# Mutating a minibinder against an L,D-transpeptidase domain

A phenylalanine on a β-strand marks the site considered here, on an L,D-transpeptidase catalytic domain-containing protein from Hyphomicrobiales. All structures and binding effects below were predicted by computation, not measured in a laboratory.

Target sequence: MTRLQVVPSVHDRSKGFLRAGQALFPCALGRGGIITAKREGDGGTPRATLPLRRLFYRGDRLQRPRSLLPIRRIALRDAWCDDAADRRYNRLIDRPPGVAEERLTREDPLYDIIVELGWNDAPVIRGRGSAIFWHLARPGFTPTAGCVAVDRHVFAKVLPRLARRCAIRIADAGR

Starting binder, 72 residues: MSDDDDDEEKYKFSPKEAKKIVKYLKSLGLNELADKLEKVVKAGEEFKSKNQVVTLKMLREEVEANDKKKKR

Predicted structure:
């Protein structure tokens, strides 16, 4: 499987559906819905076709997922820089324990599984948005800050079927 | 707990309802699922969503909302 698709729900712009082959799954989107002119902090999910980069997982909470994607076990010091003034903006960085900002080690399960989506990463443009992930949904599929969020069982079903190089298309249905 | 895939949804769609859902599924490229739905409805049988995690209720609601939006 080389392509996933995300489309918004007509009911709620912060909800959508993830298509994986012949399967369709509910997902949560940014509270701003699918947007074109993304900026840091705008709460929108970018309208784009994005490569799937790396798979991150909480090895202290779950076994290594079966996937052909590059896999990283989340380390205590792993963080994602969302400071547009920093040279490392929108990159995986190393932060000391006790620095809470940008951490991948969360107390909640949201980042138990993360797939890095290649938004604003080749090249990185300051302020155009950061940390756009495919990760776990909150109960009730409440809005994200711009990520695509799904139930845990969706990752179990989809990750083993993904090719080494695959992409996710985030757009309106039929467009 | 009802968090596994053993809970198979069963639903009997009317032909009119099924036609709308089939059109929606095909617009997403879900042609095999759409064809399966058509066959089941034509046979007068219940549709089963064993391998599908979007509930049949969600599909019905999405299609009904789509119809209202098309009326402008």
């Amino acid at each position: 499987m080389t392509r996933l698709q995300v489309v918004p729900s007509v009911h709620d712009r912060s909800k959508g559906f993830l298509r994986a082959g012949q399967a369709l799954f509910p997902c949560a989107l940014g509270r701003g819905g699918i947007i074109t002119a993304k900026r840091e902090g705008d709460g929108g999910t970018p309208r784009a076709t994005l490569p799937l980069r790396r798979l991150f997982y909480r090895g202290d909470r779950l076994q290594r997922p079966r996937s052909l994607l590059p896999i990283r076990r989340i380390a205590l010091r792993d963080a994602w820089c969302d400071d547009a003034a920093d040279r490392r903006y929108n990159r995986l960085i190393d932060r000391p324990p006790g620095v809470a900002e940008e951490r991948l080690t969360r107390e909640d399960p949201l980042y138990d599984i993360i797939v890095e989506l290649g938004w604003n990463d080749a090249p990185v443009i300051r302020g155009r948005g950061s940390a756009i992930f495919w990760h776990l949904a909150r109960p009730g599929f409440t809005p994200t800050a711009g990520c695509v969020a799904v139930d845990r069982h969706v990752f179990a079903k989809v990750l083993p079927r993904l090719a080494r190089r695959c992409a996710i298309r985030i757009a309106d249905a039929g467009r | 707990m009802s968090d596994d895939d053993d809970d198979e949804e069963k639903y009997k769609f009317s032909p009119k309802e099924a036609k709308k859902i089939v059109k929606y599924l095909k617009s997403l490229g879900l042609n095999e699922l759409a064809d399966k739905l058509e066959k089941v409805v034509k046979a007068g049988e219940e549709f089963k969503s064993k391998n599908q995690v979007v509930t049949l209720k969600m599909l019905r609601e999405e299609v009904e909302a789509n119809d209202k939006k098309k009326k402008r």

The starting binder had no confidently predicted placement on the target. It served as the first running best, and each mutant was built from, and compared with, the running best of the time.

## Val53Lys and Glu61Lys

The verdict on lysine in place of both Val53 and Glu61 was essentially unchanged predicted binding. Both sat in the binder's third helix. In the mutant, Lys53 lay against the target's Phe25 and His153, and Lys61 grazed its His11. These contacts brought no clear advantage, and neither mutation was kept.

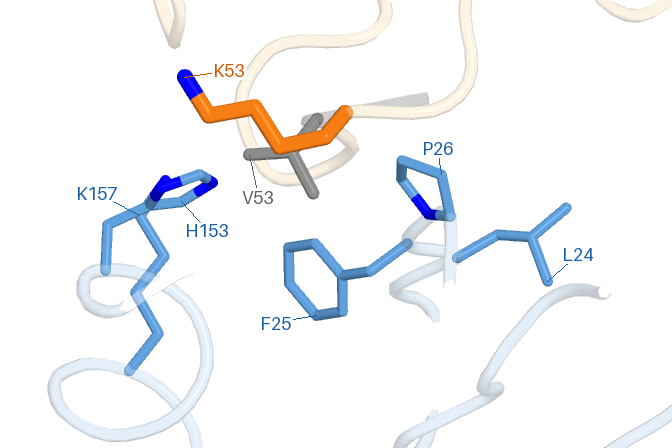
Lysine in place of Val53 near target Phe25 and His153, with the old side chain gray, the new one orange and target residues blue. Dashes in these pictures mark polar contacts in a single prediction; some don't hold up in repeat predictions, and the text doesn't count them.

## Glu62Val

Valine in place of Glu62 was predicted to reduce affinity. It exchanged a carboxylate in the third helix for a branched hydrocarbon that generally suits helices poorly. Neither design docked convincingly, so no contact could explain the loss. Glu62 stayed.

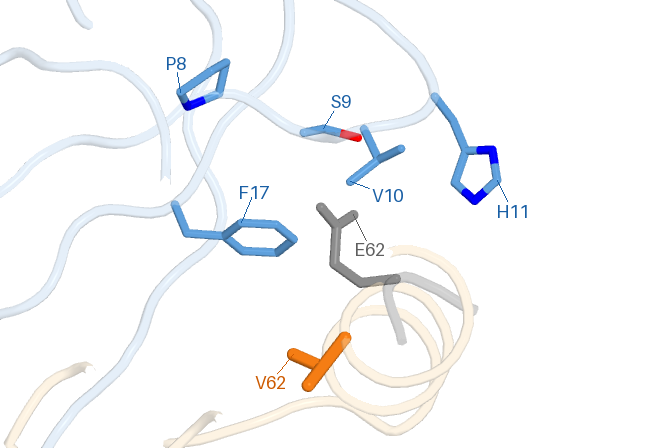
Valine in place of Glu62, with target Ser9, Val10, His11 and Phe17.

## Leu33Asp, Glu61Asp and Glu62Ser

When aspartate was introduced in place of Leu33 and Glu61, with serine in place of Glu62, predicted binding weakened. The placement remained uncertain. Aspartate and serine favor helices less than the residues they replaced, which may have unsettled the second and third helices. All three mutations were dropped.

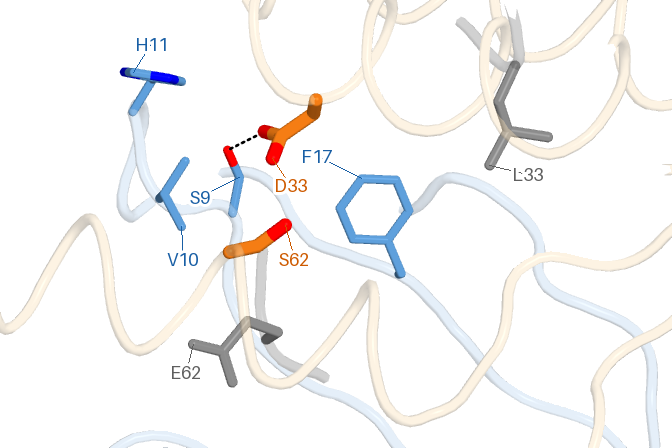
Serine in place of Glu62 and aspartate in place of Leu33, with the old binder laid onto the new pose near target Ser9, His11 and Phe17.

## Leu30Tyr

With tyrosine in place of Leu30, the target was predicted to be held more weakly. This put a large aromatic ring in the loop between the binder's first two helices. No reliable binding mode emerged to show why it hurt, and leucine remained.

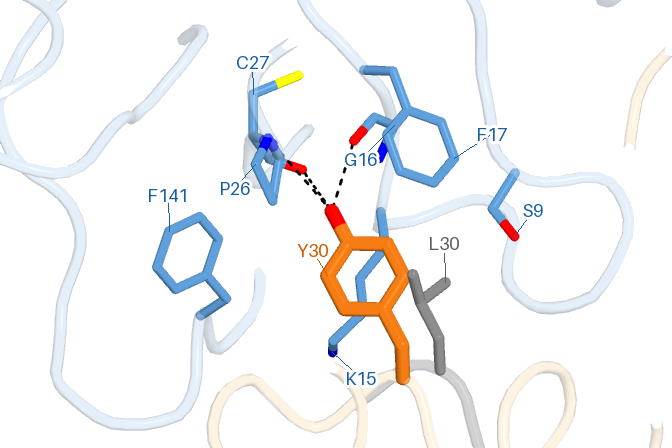
Tyrosine in place of Leu30, with the old binder laid onto the new pose near target Lys15, Phe17 and Pro26.

## Tyr24Gln and Glu32Val

The computed consequence of glutamine in place of Tyr24 and valine in place of Glu32 was weakened binding. The first helix lost an aromatic ring and the second lost a charge. With the complex still poorly defined, the cause stayed unclear, and both were discarded.

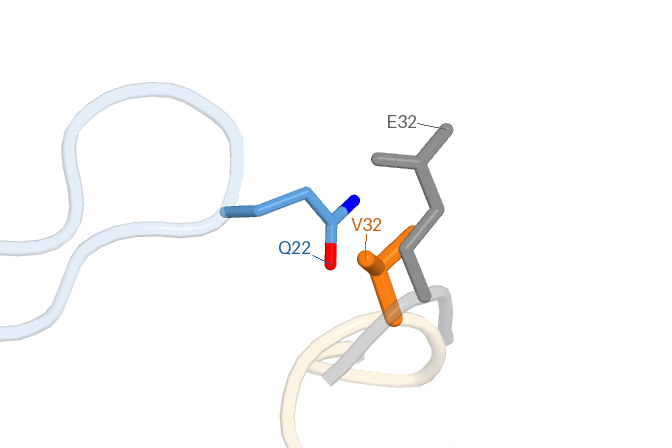
Valine in place of Glu32, with target Gln22.

## Leu30Val

With valine in place of Leu30, the modelled interface was far more stable. The previously unplaced binder now settled on the target, with Val30 against the target's Arg19 and Gln22. Since neither leucine nor tyrosine had achieved this, a compact, β-branched side chain probably let the loop fit close to that surface. This mutant became the running best.

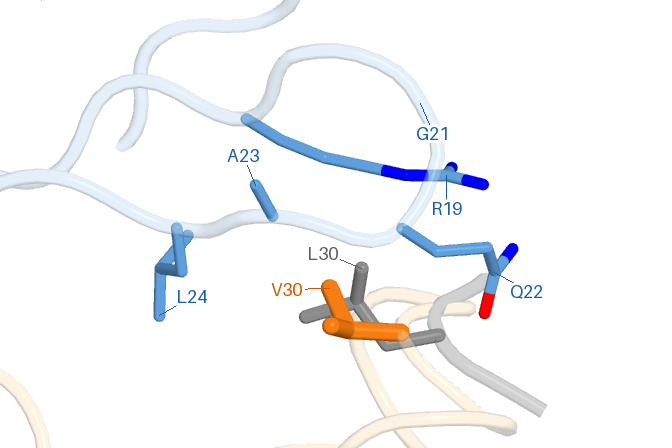
Valine in place of Leu30, with target Arg19, Gln22 and Leu24.

## Val30Tyr and Leu59Phe

The verdict on tyrosine in place of Val30 and phenylalanine in place of Leu59 was greatly reduced predicted binding. Val30 had rested on the target's Arg19 and Gln22, and Leu59, in the third helix, on its Phe17 and Leu24. The mutant lost the defined placement altogether. Either ring may have crowded the interface, though tyrosine at position 30 had already fared badly alone. Neither was kept.

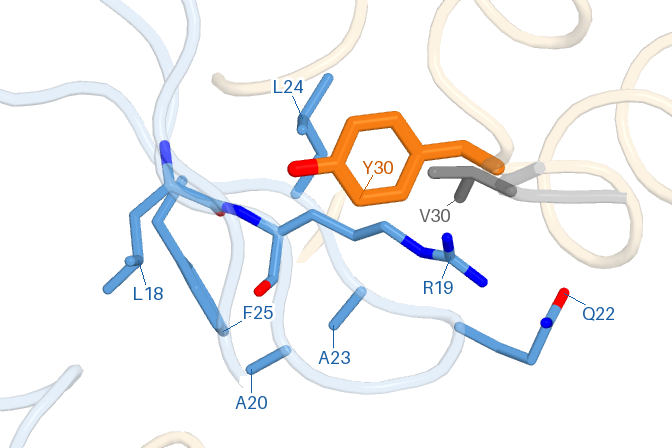
Tyrosine in place of Val30, with the mutant laid onto the earlier design's pose near target Arg19, Gln22 and Leu24.

## Leu33Met and Leu59Arg

Methionine in place of Leu33, with arginine in place of Leu59, was predicted to reduce affinity sharply. Again the binder no longer docked reliably. Leu33 had only brushed the target's Gln22, whereas Leu59 had met its hydrophobic Phe17 and Leu24. A long, charged side chain on that patch was the likelier culprit, although the mutations were not separated. Both leucines stayed.

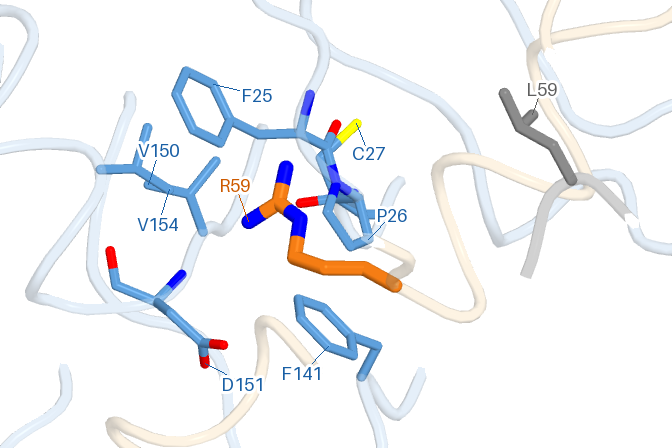
Arginine in place of Leu59, with the mutant laid onto the earlier design's pose near target Phe25, Pro26 and Phe141.

## Val54Glu and Glu61Lys

When glutamate was introduced in place of Val54 and lysine in place of Glu61, predicted binding improved. Neither old residue had touched the target consistently, nor did Glu54, but Lys61 formed a backbone hydrogen bond with the target's His11. In the loop before the third helix, the binder's Asn51 gained contact with the target's Phe25 and Lys157, and Gln52 with its Ala23. This suggested that the helix had reseated slightly. The pair joined the running best.

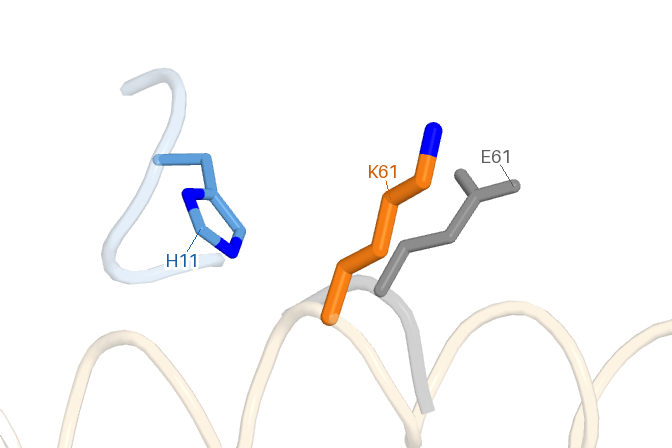
Lysine in place of Glu61, with target His11.

## Asn31Asp, Leu56Met and Glu62Asp

With aspartate in place of Asn31 and Glu62, and methionine in place of Leu56, the target was predicted to be held more tightly. Asp31 preserved a backbone hydrogen bond to the target's Gln22, and position 56 still made no lasting contact.

Glu62 had hydrogen-bonded to the target's Ser9 and the backbone of its Val10. Asp62 kept those bonds and added bonds to the side chain and backbone of the target's His11, while giving up contact with its Phe17. The shorter carboxylate seemed to suit this loop, though it was never tested alone.

Elsewhere, the binder's Asn51 traded the target's Phe25 for a hydrogen bond to His153, Glu54 reached the target's Phe141, and Leu28 left the target's Val7 and Leu24. All three mutations were carried forward.

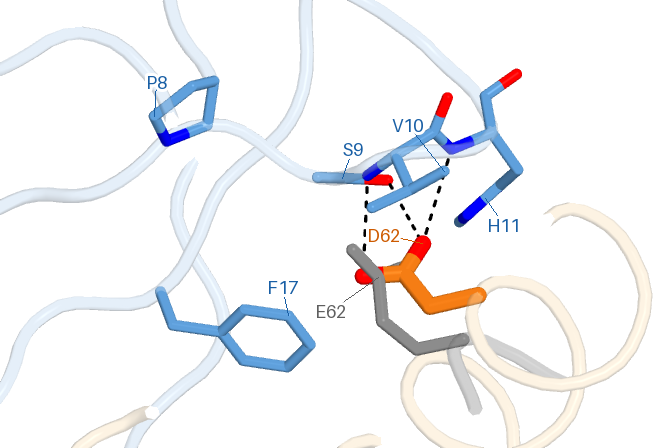
Aspartate in place of Glu62, with target Ser9, Val10, His11 and Phe17.

## Val53Lys and Asn66Leu

The computed consequence of lysine in place of Val53 and leucine in place of Asn66 was strengthened binding. Position 53 had no persistent target contact before or after. Leu66, further along the third helix, lay on the target's Val10 as asparagine had, plausibly offering a better hydrophobic match.

The binder's Leu28 gained the target's Phe17, Val30 gained its Leu24, and Gln52 hydrogen-bonded to the backbone of that leucine. Meanwhile, Asn51 lost its hydrogen bond to the target's His153, and Thr55 left the target's Pro26. Both mutations entered the running best, with the credit undivided.

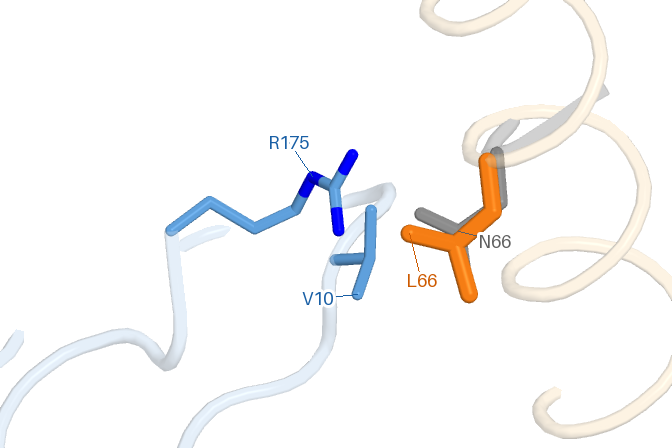
Leucine in place of Asn66, with target Val10 and Arg175.

## Glu32Asp and Met58Ala

With aspartate in place of Glu32 and alanine in place of Met58, the modelled interface was less stable. Asp32 retained glutamate's contacts with the target's Gln22. Met58 had spanned the target's His11, Lys15, Gly16, Phe17 and Pro26, but alanine reached only Phe17, making the lost bulk the likelier cause. Also gone were the binder's Glu54 salt bridge to target Lys15, Leu28 contact with target Phe17, and Gln52 bond to the target's Leu24 backbone. The mutant was set aside.

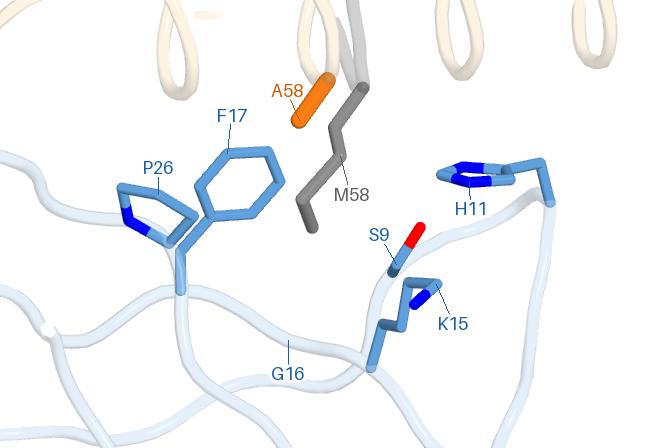
Alanine in place of Met58, with target His11, Lys15, Gly16, Phe17 and Pro26.

## Asn51Gly

The verdict on glycine in place of Asn51 was reduced predicted binding. Asparagine had leaned on the target's helical His153, which glycine scarcely reached. The missing side chain, and perhaps a looser binder loop, could account for the loss. Asn51 was retained.

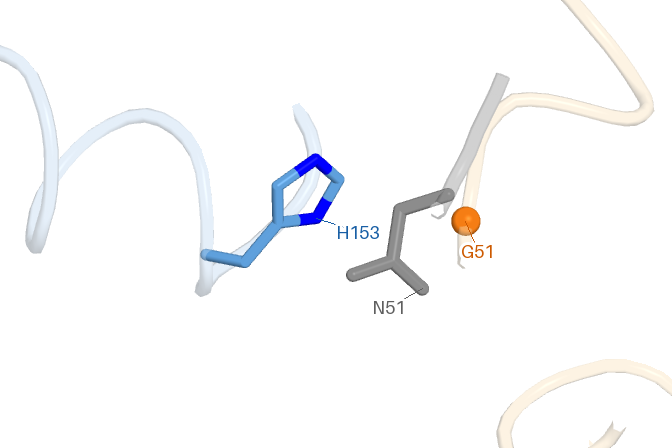
Glycine in place of Asn51, with target His153.

## Lys39Glu and Lys69Leu

Glutamate in place of Lys39, with leucine in place of Lys69, was predicted to be roughly neutral for affinity. Position 39, in the second helix, had no stable target contact either way. Leu69 lost only lysine's glancing touch on the target's Val10. Both positions appeared peripheral, and the running best stood.

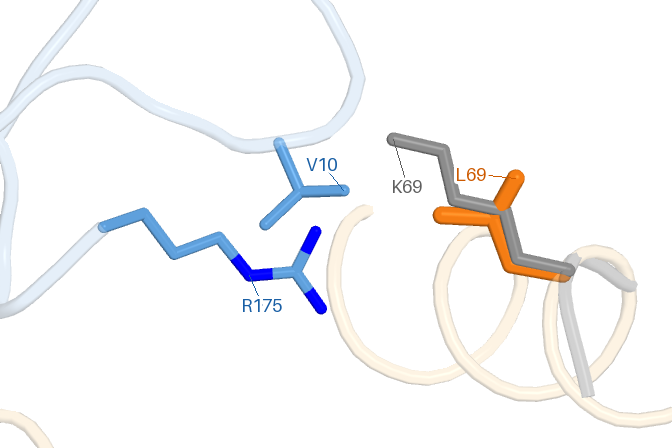
Leucine in place of Lys69, with target Val10 and Arg175.

## Tyr24His and Lys61Met

When histidine was introduced in place of Tyr24 and methionine in place of Lys61, predicted binding stayed about the same. His24 only skimmed the target's Val10, where tyrosine had rested, while Met61 lay against the target's His11 as lysine had. The binder's Asp62 lost its hydrogen bond to the target's Ser9 at no evident net cost. Neither mutation was adopted.

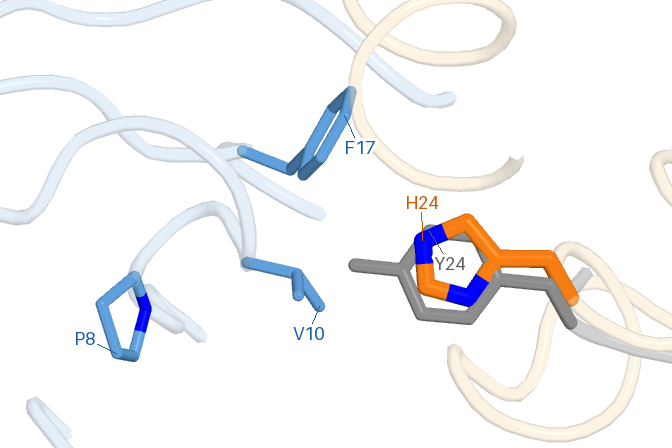
Histidine in place of Tyr24, with target Pro8, Val10 and Phe17.

## The resulting design

The best design overall carried Val30, Asp31, Lys53, Glu54, Met56, Lys61, Asp62 and Leu66. Its interface was confidently modelled, and its predicted binding was far better than the starting binder's.

Final sequence: MSDDDDDEEKYKFSPKEAKKIVKYLKSLGVDELADKLEKVVKAGEEFKSKNQKETMKMLRKDVEALDKKKKR

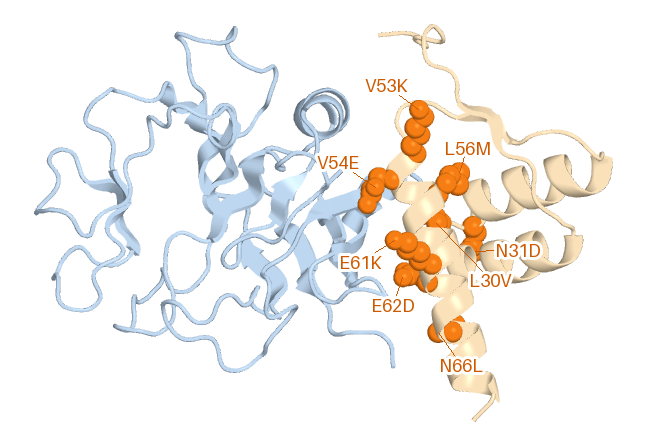
The final complex, with the target pale blue, the binder pale orange and side chains that differ from the start as orange spheres.

## What the target wants

The predictions favored a compact valine at binder position 30, against the target's Arg19, Gln22 and Leu24. Around it, the binder's Leu28 formed a backbone hydrogen bond with the target's Arg19, and Gly29, Asp31 and Glu32 did so with its Gln22.

The target's Phe17 was best covered by flexible or aliphatic hydrophobic side chains: the binder's Leu28, Met58 and Leu59. The target's Ser9–His11 loop suited a short carboxylate at binder position 62, with Leu66 and Tyr24 against the loop's Val10. Binder position 61 accepted lysine or methionine beside the target's His11. At the other end, the binder's Glu54 paired with target Lys15, Gln52 bonded to the backbone of target Leu24, and Asn51 met target His153.

The predictions argued against leucine or tyrosine at binder position 30 and glycine at 51. Less certainly, because other mutations accompanied them, they also disfavored alanine at 58 and phenylalanine or arginine at 59.